Q: What is the starting design, and how does it sit? The target is ATP synthase subunit delta from Bacillaceae.

Target sequence: MSKANVAKRYAEALFQIGKEKETLDHLEPELLTVKEVFESNDAFLKYLQHPQVELEKKKQLLRTAFDGFSSDVLNTLSLLVDRHNQAIVPEVIEHFITLKNELQKVAVATVYTVRELTEEEQVSLKKVFVQRLEVKEVKINQVIDSTVLGGVRIKIGNTVYDGTLKGKLDRLERQIVTAN

Starting nanobody: QVQLVESGGGSVQAGGSLRLSCAASGRTSNILSMAWFRQAPGKERENVAVIFPRVSFTYYAESVKGRFTISRDNAKNTVYLQMNSLKPEDTAVYYCAAKERRKSYYDEGRKYHYWGQGTQVTVSS

This is the structural model for those sequences.
């Protein structure tokens, strides 16, 4: 089984627990903290992977680092360590967030540009896509890409939009008006 | 709100050492990480080191690995930067910064929320 498929399975299990307990909004901030620690601290992951570190000491590190977190989060992390899958923790969390966004009708737009979008540009983009995609909310993930000369690339799910930001917004607005 | 106050900057000869301090006050329980940044004249601000208050592990920029050590005194709510084997290239204003835990994946930027006023470090040849 690929690491991507393993990550999805753990994310689905945690997501179902959070759905049943109505704790999804509580779990997300905790999972974001876990993801930040794993991604920003190579020594943390290396300790968890170290063959000479006893399993109980690894679990104690998790309990200390994330003291006060939901038992569902701590148990998921402990299971991943038990199965030697601690390296995929960030991917598990990414899949969890994807599942949560899908349930709550939140779309994510990844925007590749040579410069940061202004607040006004972000508001306009969110408004257009909320209406176009018939979602409750659009969140923008900005990526500065110096190779996008004079234009913008916007990715939402599997759909990619290339061109100027104004051109993309104008085209999408026309599509919404025409469909009515 | 969190307030950050740096101290310990100054002038030193190449090869010398300095220890910077960053005292944090206010509502610190929501702090995810604390960091040191530096900015040399005419250059962009760069991250030097990060510490997570609840975790023993740290991150360092490649340019300072093995020379700088970030640490925390839980009782004093203070973060330190021990700078050894200093080079003229380490000359900069050093800033302490703190980042709060995020509540949603995309609701807030990943930028540090609180900044100190900075302390000058000058390393002479």
């Amino acid at each position: 089984m690929s690491k991507a498929n393993v990550a999805k399975r753990y994310a689905e299990a945690l997501f179902q627990i959070g759905k049943e307990k109505e704790t999804l909004d509580h779990l997300e901030p905790e999972l974001l903290t876990v993801k930040e620690v794993f991604e920003s601290n190579d020594a943390f992951l290396k300790y968890l992977q170290h063959p000479q570190v006893e399993l109980e000491k690894k679990k104690q590190l998790l309990r200390t680092a994330f003291d006060g977190f939901s038992s569902d989060v701590l148990n998921t992390l402990s299971l991943l360590v038990d199965r030697h899958n601690q390296a995929i923790v960030p991917e598990v969390i990414e899949h969890f967030i994807t599942l949560k966004n899908e349930l709550q009708k939140v779309a994510v737009a990844t925007v590749y540009t040579v410069r940061e979008l202004t607040e006004e540009e972000q508001v306009s983009l969110k408004k257009v896509f909320v209406q176009r995609l018939e979602v409750k909310e659009v969140k923008i993930n900005q990526v500065i890409d110096s190779t996008v000369l004079g234009g913008v690339r916007i990715k939402i799910g599997n759909t990619v939009y290339d061109g100027t930001l104004k051109g993309k917004l104008d085209r999408l607005e026309r599509q919404i008006v025409t469909a009515n | 709100q969190v307030q950050l106050v740096e101290s310990g900057g100054g002038s030193v000869q190449a090869g010398g050492s300095l220890r910077l301090s960053c005292a944090a006050s206010g509502r610190t329980s929501n702090i995810l990480s604390m960091a040191w940044f530096r900015q040399a004249p005419g250059k962009e601000r760069e991250n030097v080191a990060v510490i997570f208050p609840r975790v023993s592990f740290t991150y360092y920029a490649e340019s300072v690995k093995g020379r700088f050590t970030i640490s925390r005194d839980n009782a004093k709510n203070t973060v330190y930067l021990q700078m050894n084997s200093l080079k003229p290239e380490d000359t900069a204003v050093y800033y302490c910064a703190a980042k709060e835990r995020r509540k949603s994946y995309y609701d807030e930027g990943r930028k540090y929320h609180y900044w100190g006023q900075g302390t000058q470090v000058t390393v002479s040849s």

A: Every structure and outcome here is a computed prediction, with no assay behind it. Numbering is sequential along each chain, without an antibody scheme.

The binder's CDR2 residues Phe52, Val55 and Phe57 cover a largely hydrophobic target patch around Val37, Phe44, Leu61 and Ala65. Beside it, the target's Glu36 meets Leu32 of CDR1 and forms a salt bridge with Lys99 of CDR3. Further along CDR3, Tyr105 lies against the target's Leu32, Lys35, Glu94 and Ile97, while Tyr106 reaches its strands.

Q: Is it true that F52W+F57Y would leave binding unaffected?

A: No, predicted binding rises, making this candidate the incumbent. The larger Trp52 keeps the target's Val37 and Ser40 and adds Glu36. Tyr57 keeps only Phe44 of its former partners. The pose shifts: the binder's Ser33 hydrogen-bonds to Glu36 and its Ser56 pairs backbones with Ala65, while Tyr105 loses its hydrogen bonds. Broader coverage by tryptophan may help, but neither mutation is tested alone.

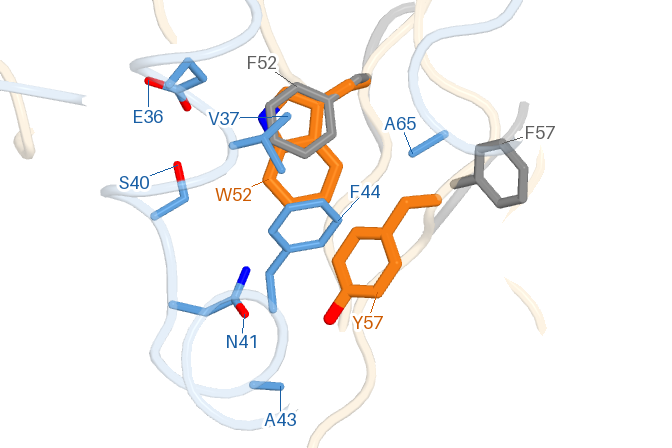
F52W and F57Y near target Glu36, Val37 and Phe44, with the old binder overlaid on the new pose, old side chains gray, new ones orange and target residues blue. Here and below, any dashes link polar atoms that lie close in one sampled model; a bond that most other predictions lack is treated as absent in the text.

Q: Does W52Y+R54K+S56K+Y57F bind more tightly or more loosely than the incumbent?

A: More loosely, by prediction. Tyr52 retains only the target's Val37, and Lys56 loses serine's hydrogen bonds to the Thr64 and Ala65 backbone. Position 54 stays marginal. Phe57 touches more of the patch, but the pose moves and the binder's Ser33 bond to Glu36 disappears. The smaller ring at 52 is one possible cause.

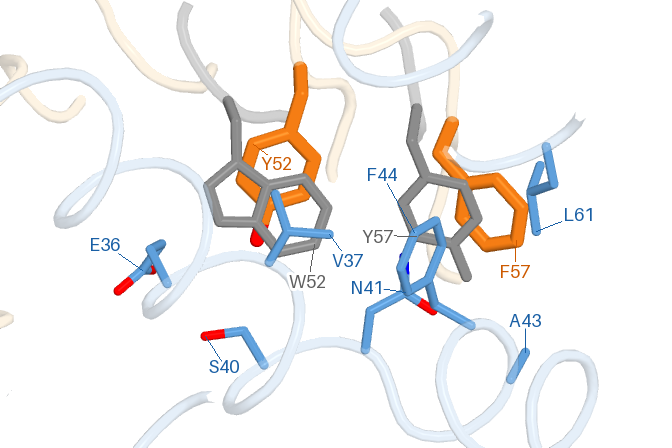
W52Y and Y57F near target Val37, Phe44 and Leu61.

Q: Does W52V+V55W+K103D+D107V improve recognition of the target?

A: No, predicted recognition is far worse, and no reliable pose emerges. The candidate shrinks the ring covering the target's Val37, puts bulk where valine fitted against Ala65 and Phe66, and alters two CDR3 charges. Any of these could contribute.

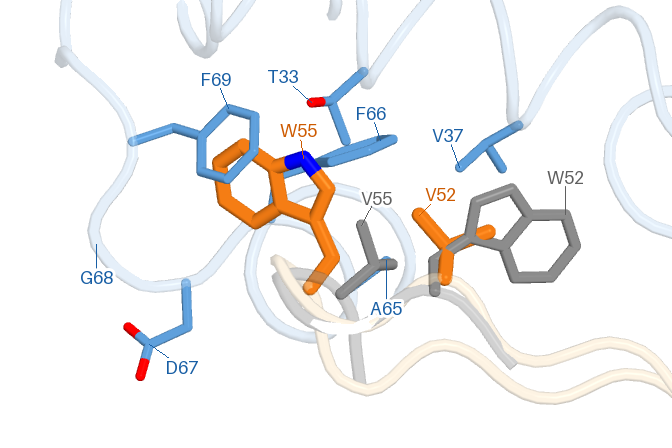
W52V and V55W, laid onto the earlier pose, near target Val37, Ala65 and Phe66.

Q: Could Y59W+S104R give a tighter hold?

A: No, the modelled hold is looser. In CDR2, Trp59 keeps the target's Asn41 but loses Ala43. In CDR3, Arg104 keeps Asn141 but loses Val108, as does the binder's Tyr106. Both larger side chains reach fewer partners, suggesting a poorer fit.

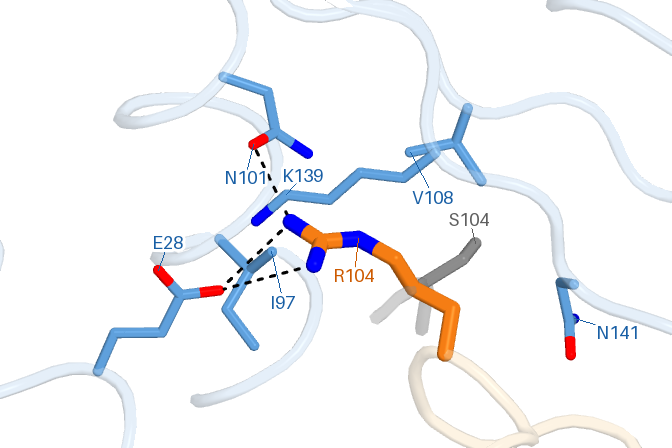
S104R near target Val108 and Asn141.

Q: Does Y105V improve binding?

A: Yes, in the prediction, and it is carried forward. Tyr105 packs against the target's Leu32 and Ile97, whereas Val105 finds no stable partner. The contacts do not explain the gain; perhaps a smaller side chain lets CDR3 settle more easily.

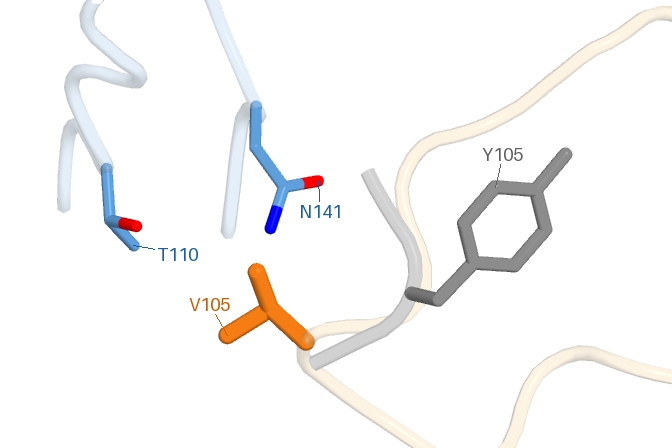
Y105V near target Thr110 and Asn141, with the old binder overlaid on the new pose.

Q: Would K99M leave binding unaffected?

A: No, predicted binding drops sharply. Lys99 both packs against the target's Glu36 and pairs with its charge. Methionine is similarly long but neutral, and only grazes it. The binder's Arg102 moves against Glu36, but also close to the target's positive Lys35. This single mutation suggests that the salt bridge matters greatly.

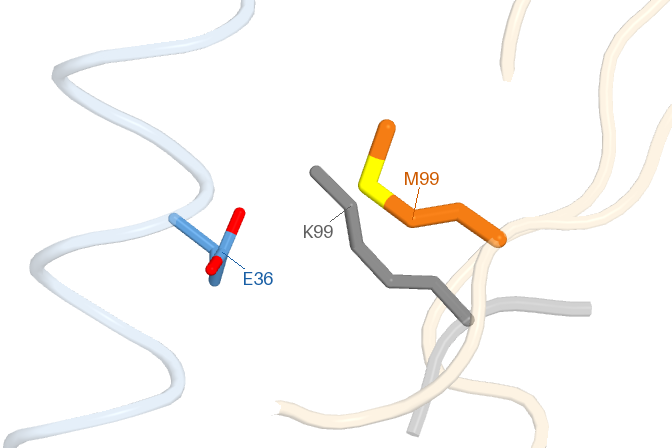
K99M beside target Glu36.

Q: Does R54K+S56K bind more tightly or more loosely?

A: More tightly, as computed, so it becomes the incumbent. Lys56 keeps the backbone hydrogen bond to the target's Ala65 and adds packing and a salt bridge with Asp67, while Lys54 only brushes Phe69. The new charge pair is the likeliest reason, though it is not isolated. Both mutations appeared in an earlier, poorer candidate, so their context evidently matters.

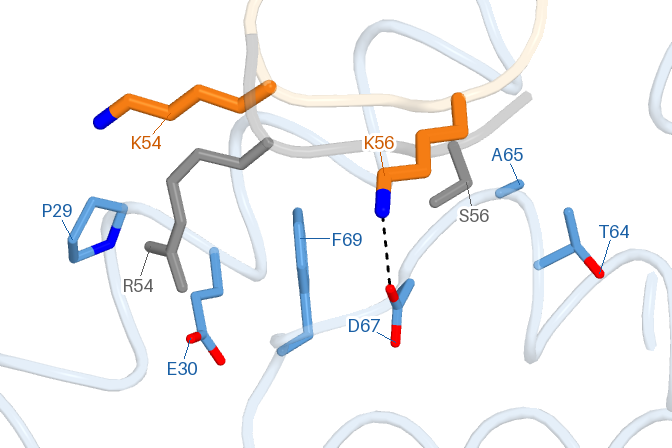
R54K and S56K near target Ala65, Asp67 and Phe69.

Q: Does Y57V+G109H improve recognition?

A: No, predicted recognition worsens greatly. The incumbent's Tyr57 now spans the target's Val37, Phe44, Leu61 and Ala65; valine misses Phe44 and Leu61. The pose shifts, and the binder's Val55 loses Val37 and Ala65. In CDR3, His109 makes no lasting contact where glycine skimmed Glu36 and Glu39. An underfilled patch is plausible, though glycine's flexibility may also be missed.

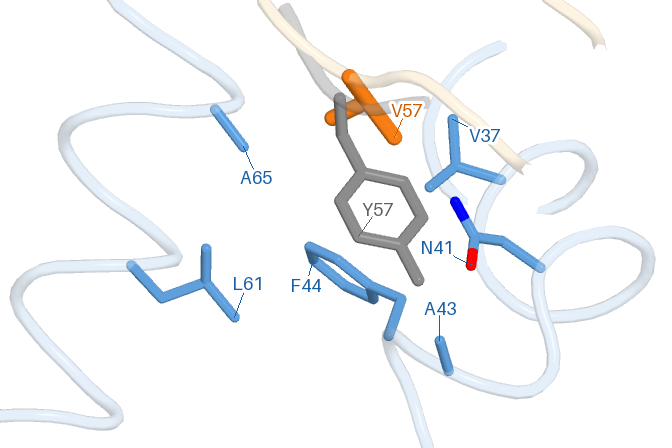
Y57V near target Val37, Phe44, Leu61 and Ala65.

Q: Could Y57H+D107E tighten the hold?

A: No, the expected hold is much looser. His57 hydrogen-bonds to the target's Asn41 and keeps Phe44 and Ala65, but loses Val37 and Leu61. CDR3 position 107 hardly touches Asn141 with either acid. New polar contacts elsewhere do not compensate, perhaps because a smaller, more polar ring suits this patch poorly.

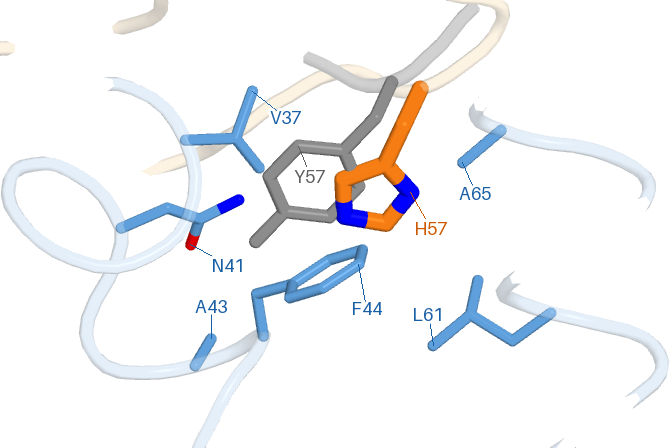
Y57H near target Val37, Asn41, Phe44 and Leu61.

Q: Does Y57R+G109A improve binding?

A: No, predicted binding is far worse, with no trustworthy pose. Arginine would bring a charge to the hydrophobic surface around the target's Phe44, and alanine could restrict CDR3. Their effects cannot be separated.

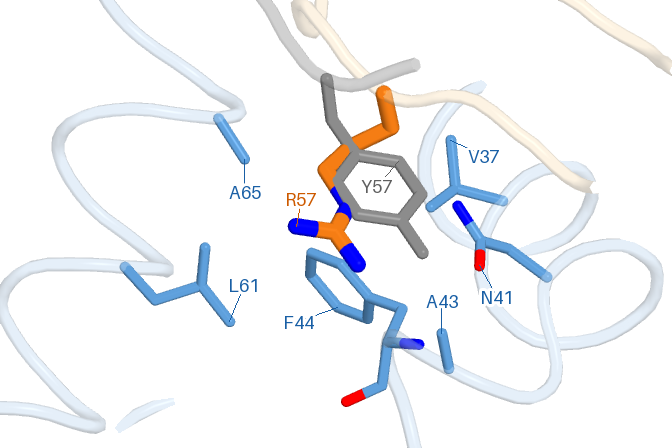
Y57R near target Val37, Phe44 and Leu61.

Q: Is binding unchanged by L32W+V55Y+Y59N+K99Q?

A: No, computed binding falls steeply, and the binder cannot be placed with confidence. Gln99 cannot form the salt bridge to the target's Glu36, echoing K99M. But the candidate also enlarges side chains against Glu36 and Val37 and removes the ring beside Asn41 and Ala43, so the cause is uncertain.

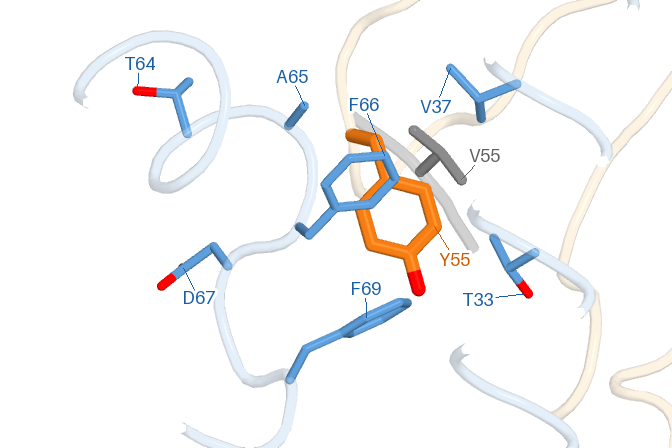
V55Y near target Val37, Ala65 and Phe66.

Q: Is N30S+Y106G+R110L+H113K tighter or looser than the incumbent?

A: Tighter, by prediction, and all four mutations are kept. Lys113 forms a salt bridge with the target's Glu116, where histidine had no steady partner. Leu110 gives up arginine's contacts with Glu39, Asn41 and Asp42 and packs on Glu36. Gly106 removes a scarcely engaged ring, and position 30 stays off the interface. In the shifted pose, the binder's Ser104 hydrogen-bonds to Asn101 and packs on Val108. The gain may reflect a reseated CDR3, with no single mutation earning the credit.

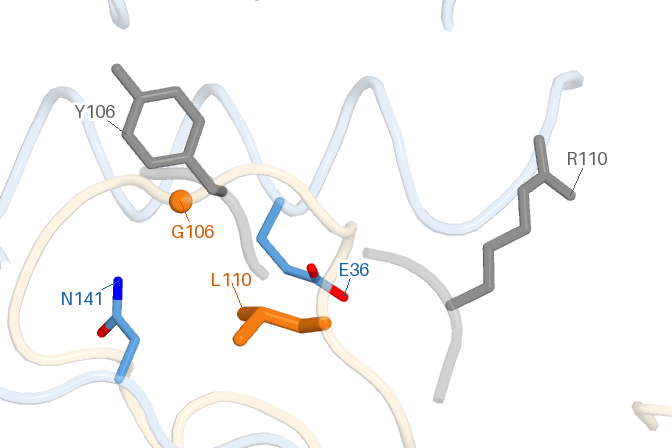
R110L and Y106G near target Glu36 and Asn141, with the old binder overlaid on the new pose.

Q: Does K103I improve recognition?

A: No, predicted recognition is about the same, and the incumbent stays. Ile103 packs against the target's Lys139, which lysine only skirted, but neighboring CDR3 residues lose contacts with Val108 and Asn141. These changes may cancel.

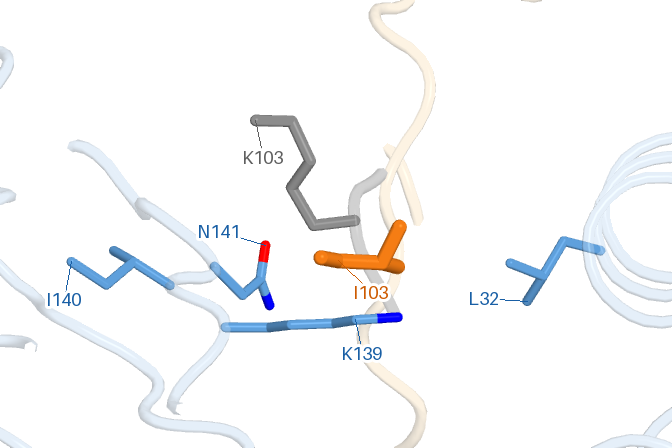
K103I near target Lys139, Ile140 and Asn141.

Q: Could K56R+Y57F give a tighter hold?

A: No, the modelled hold is much looser. Arg56 keeps the salt bridge to the target's Asp67 and the backbone bond to Ala65, but no longer packs on Ala65. Phe57 keeps Phe44 and adds Leu61, while the binder's Arg102 loses Asn141. These modest changes do not explain so large a drop.

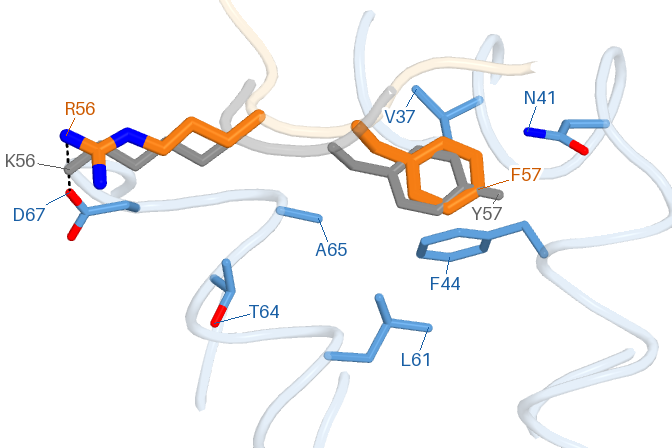
K56R and Y57F near target Phe44, Leu61, Ala65 and Asp67.

Q: Does W52S+D107E improve binding?

A: No, predicted binding is far worse, and no dependable pose is found. Serine is too small to cover the target's Glu36 and Val37 as tryptophan does. The incumbent's Asp107 now forms a salt bridge with the target's Lys155, which the longer glutamate might also disturb.

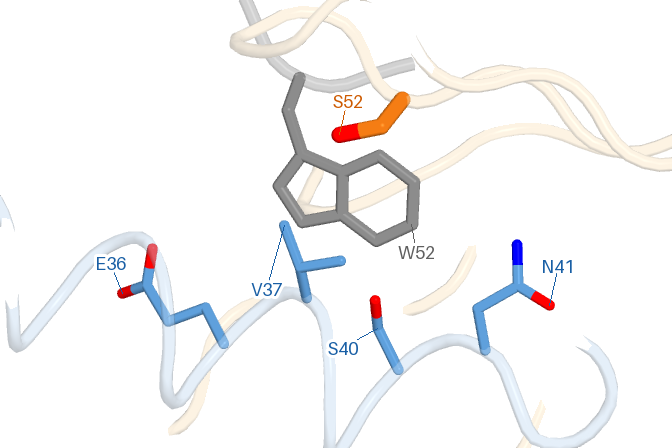
W52S near target Glu36 and Val37.

Q: Which design comes out best overall?

A: The one carrying N30S+F52W+R54K+S56K+F57Y+Y105V+Y106G+R110L+H113K. It is predicted to bind far better than the start, with a confidently modelled interface.

Final sequence: QVQLVESGGGSVQAGGSLRLSCAASGRTSSILSMAWFRQAPGKERENVAVIWPKVKYTYYAESVKGRFTISRDNAKNTVYLQMNSLKPEDTAVYYCAAKERRKSVGDEGLKYKYWGQGTQVTVSS

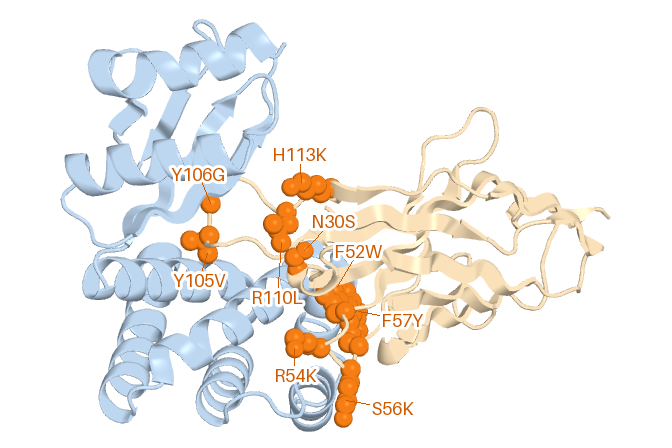
The whole final complex, with the target pale blue, the binder pale orange and side chains that differ from the start as orange spheres.

Q: What does this target want from a binder?

A: The predictions favor hydrophobic coverage bordered by matched charges. In CDR2, that means a broad Trp52 over the target's Val37, a compact Val55 against Ala65 and Phe66, Tyr57 on Phe44, and Tyr59 beside Asn41 and Ala43. The best-supported charge pair is the binder's Lys99 with the target's Glu36. Binder residues Lys56, Asp107 and Lys113 add pairs with Asp67, Lys155 and Glu116.

The predictions also favor modest side chains at CDR3 positions 104 to 106. Val105 helps as a single mutation and ends up against the target's Lys35, Glu94 and Ile97, while position 103 tolerates lysine or isoleucine.

They argue against removing the charge at 99. They also disfavor shrinking 52, enlarging 55, or replacing Tyr57 or Asp107, although those changes always come with other mutations. Extra contacts alone do not guarantee better predicted binding.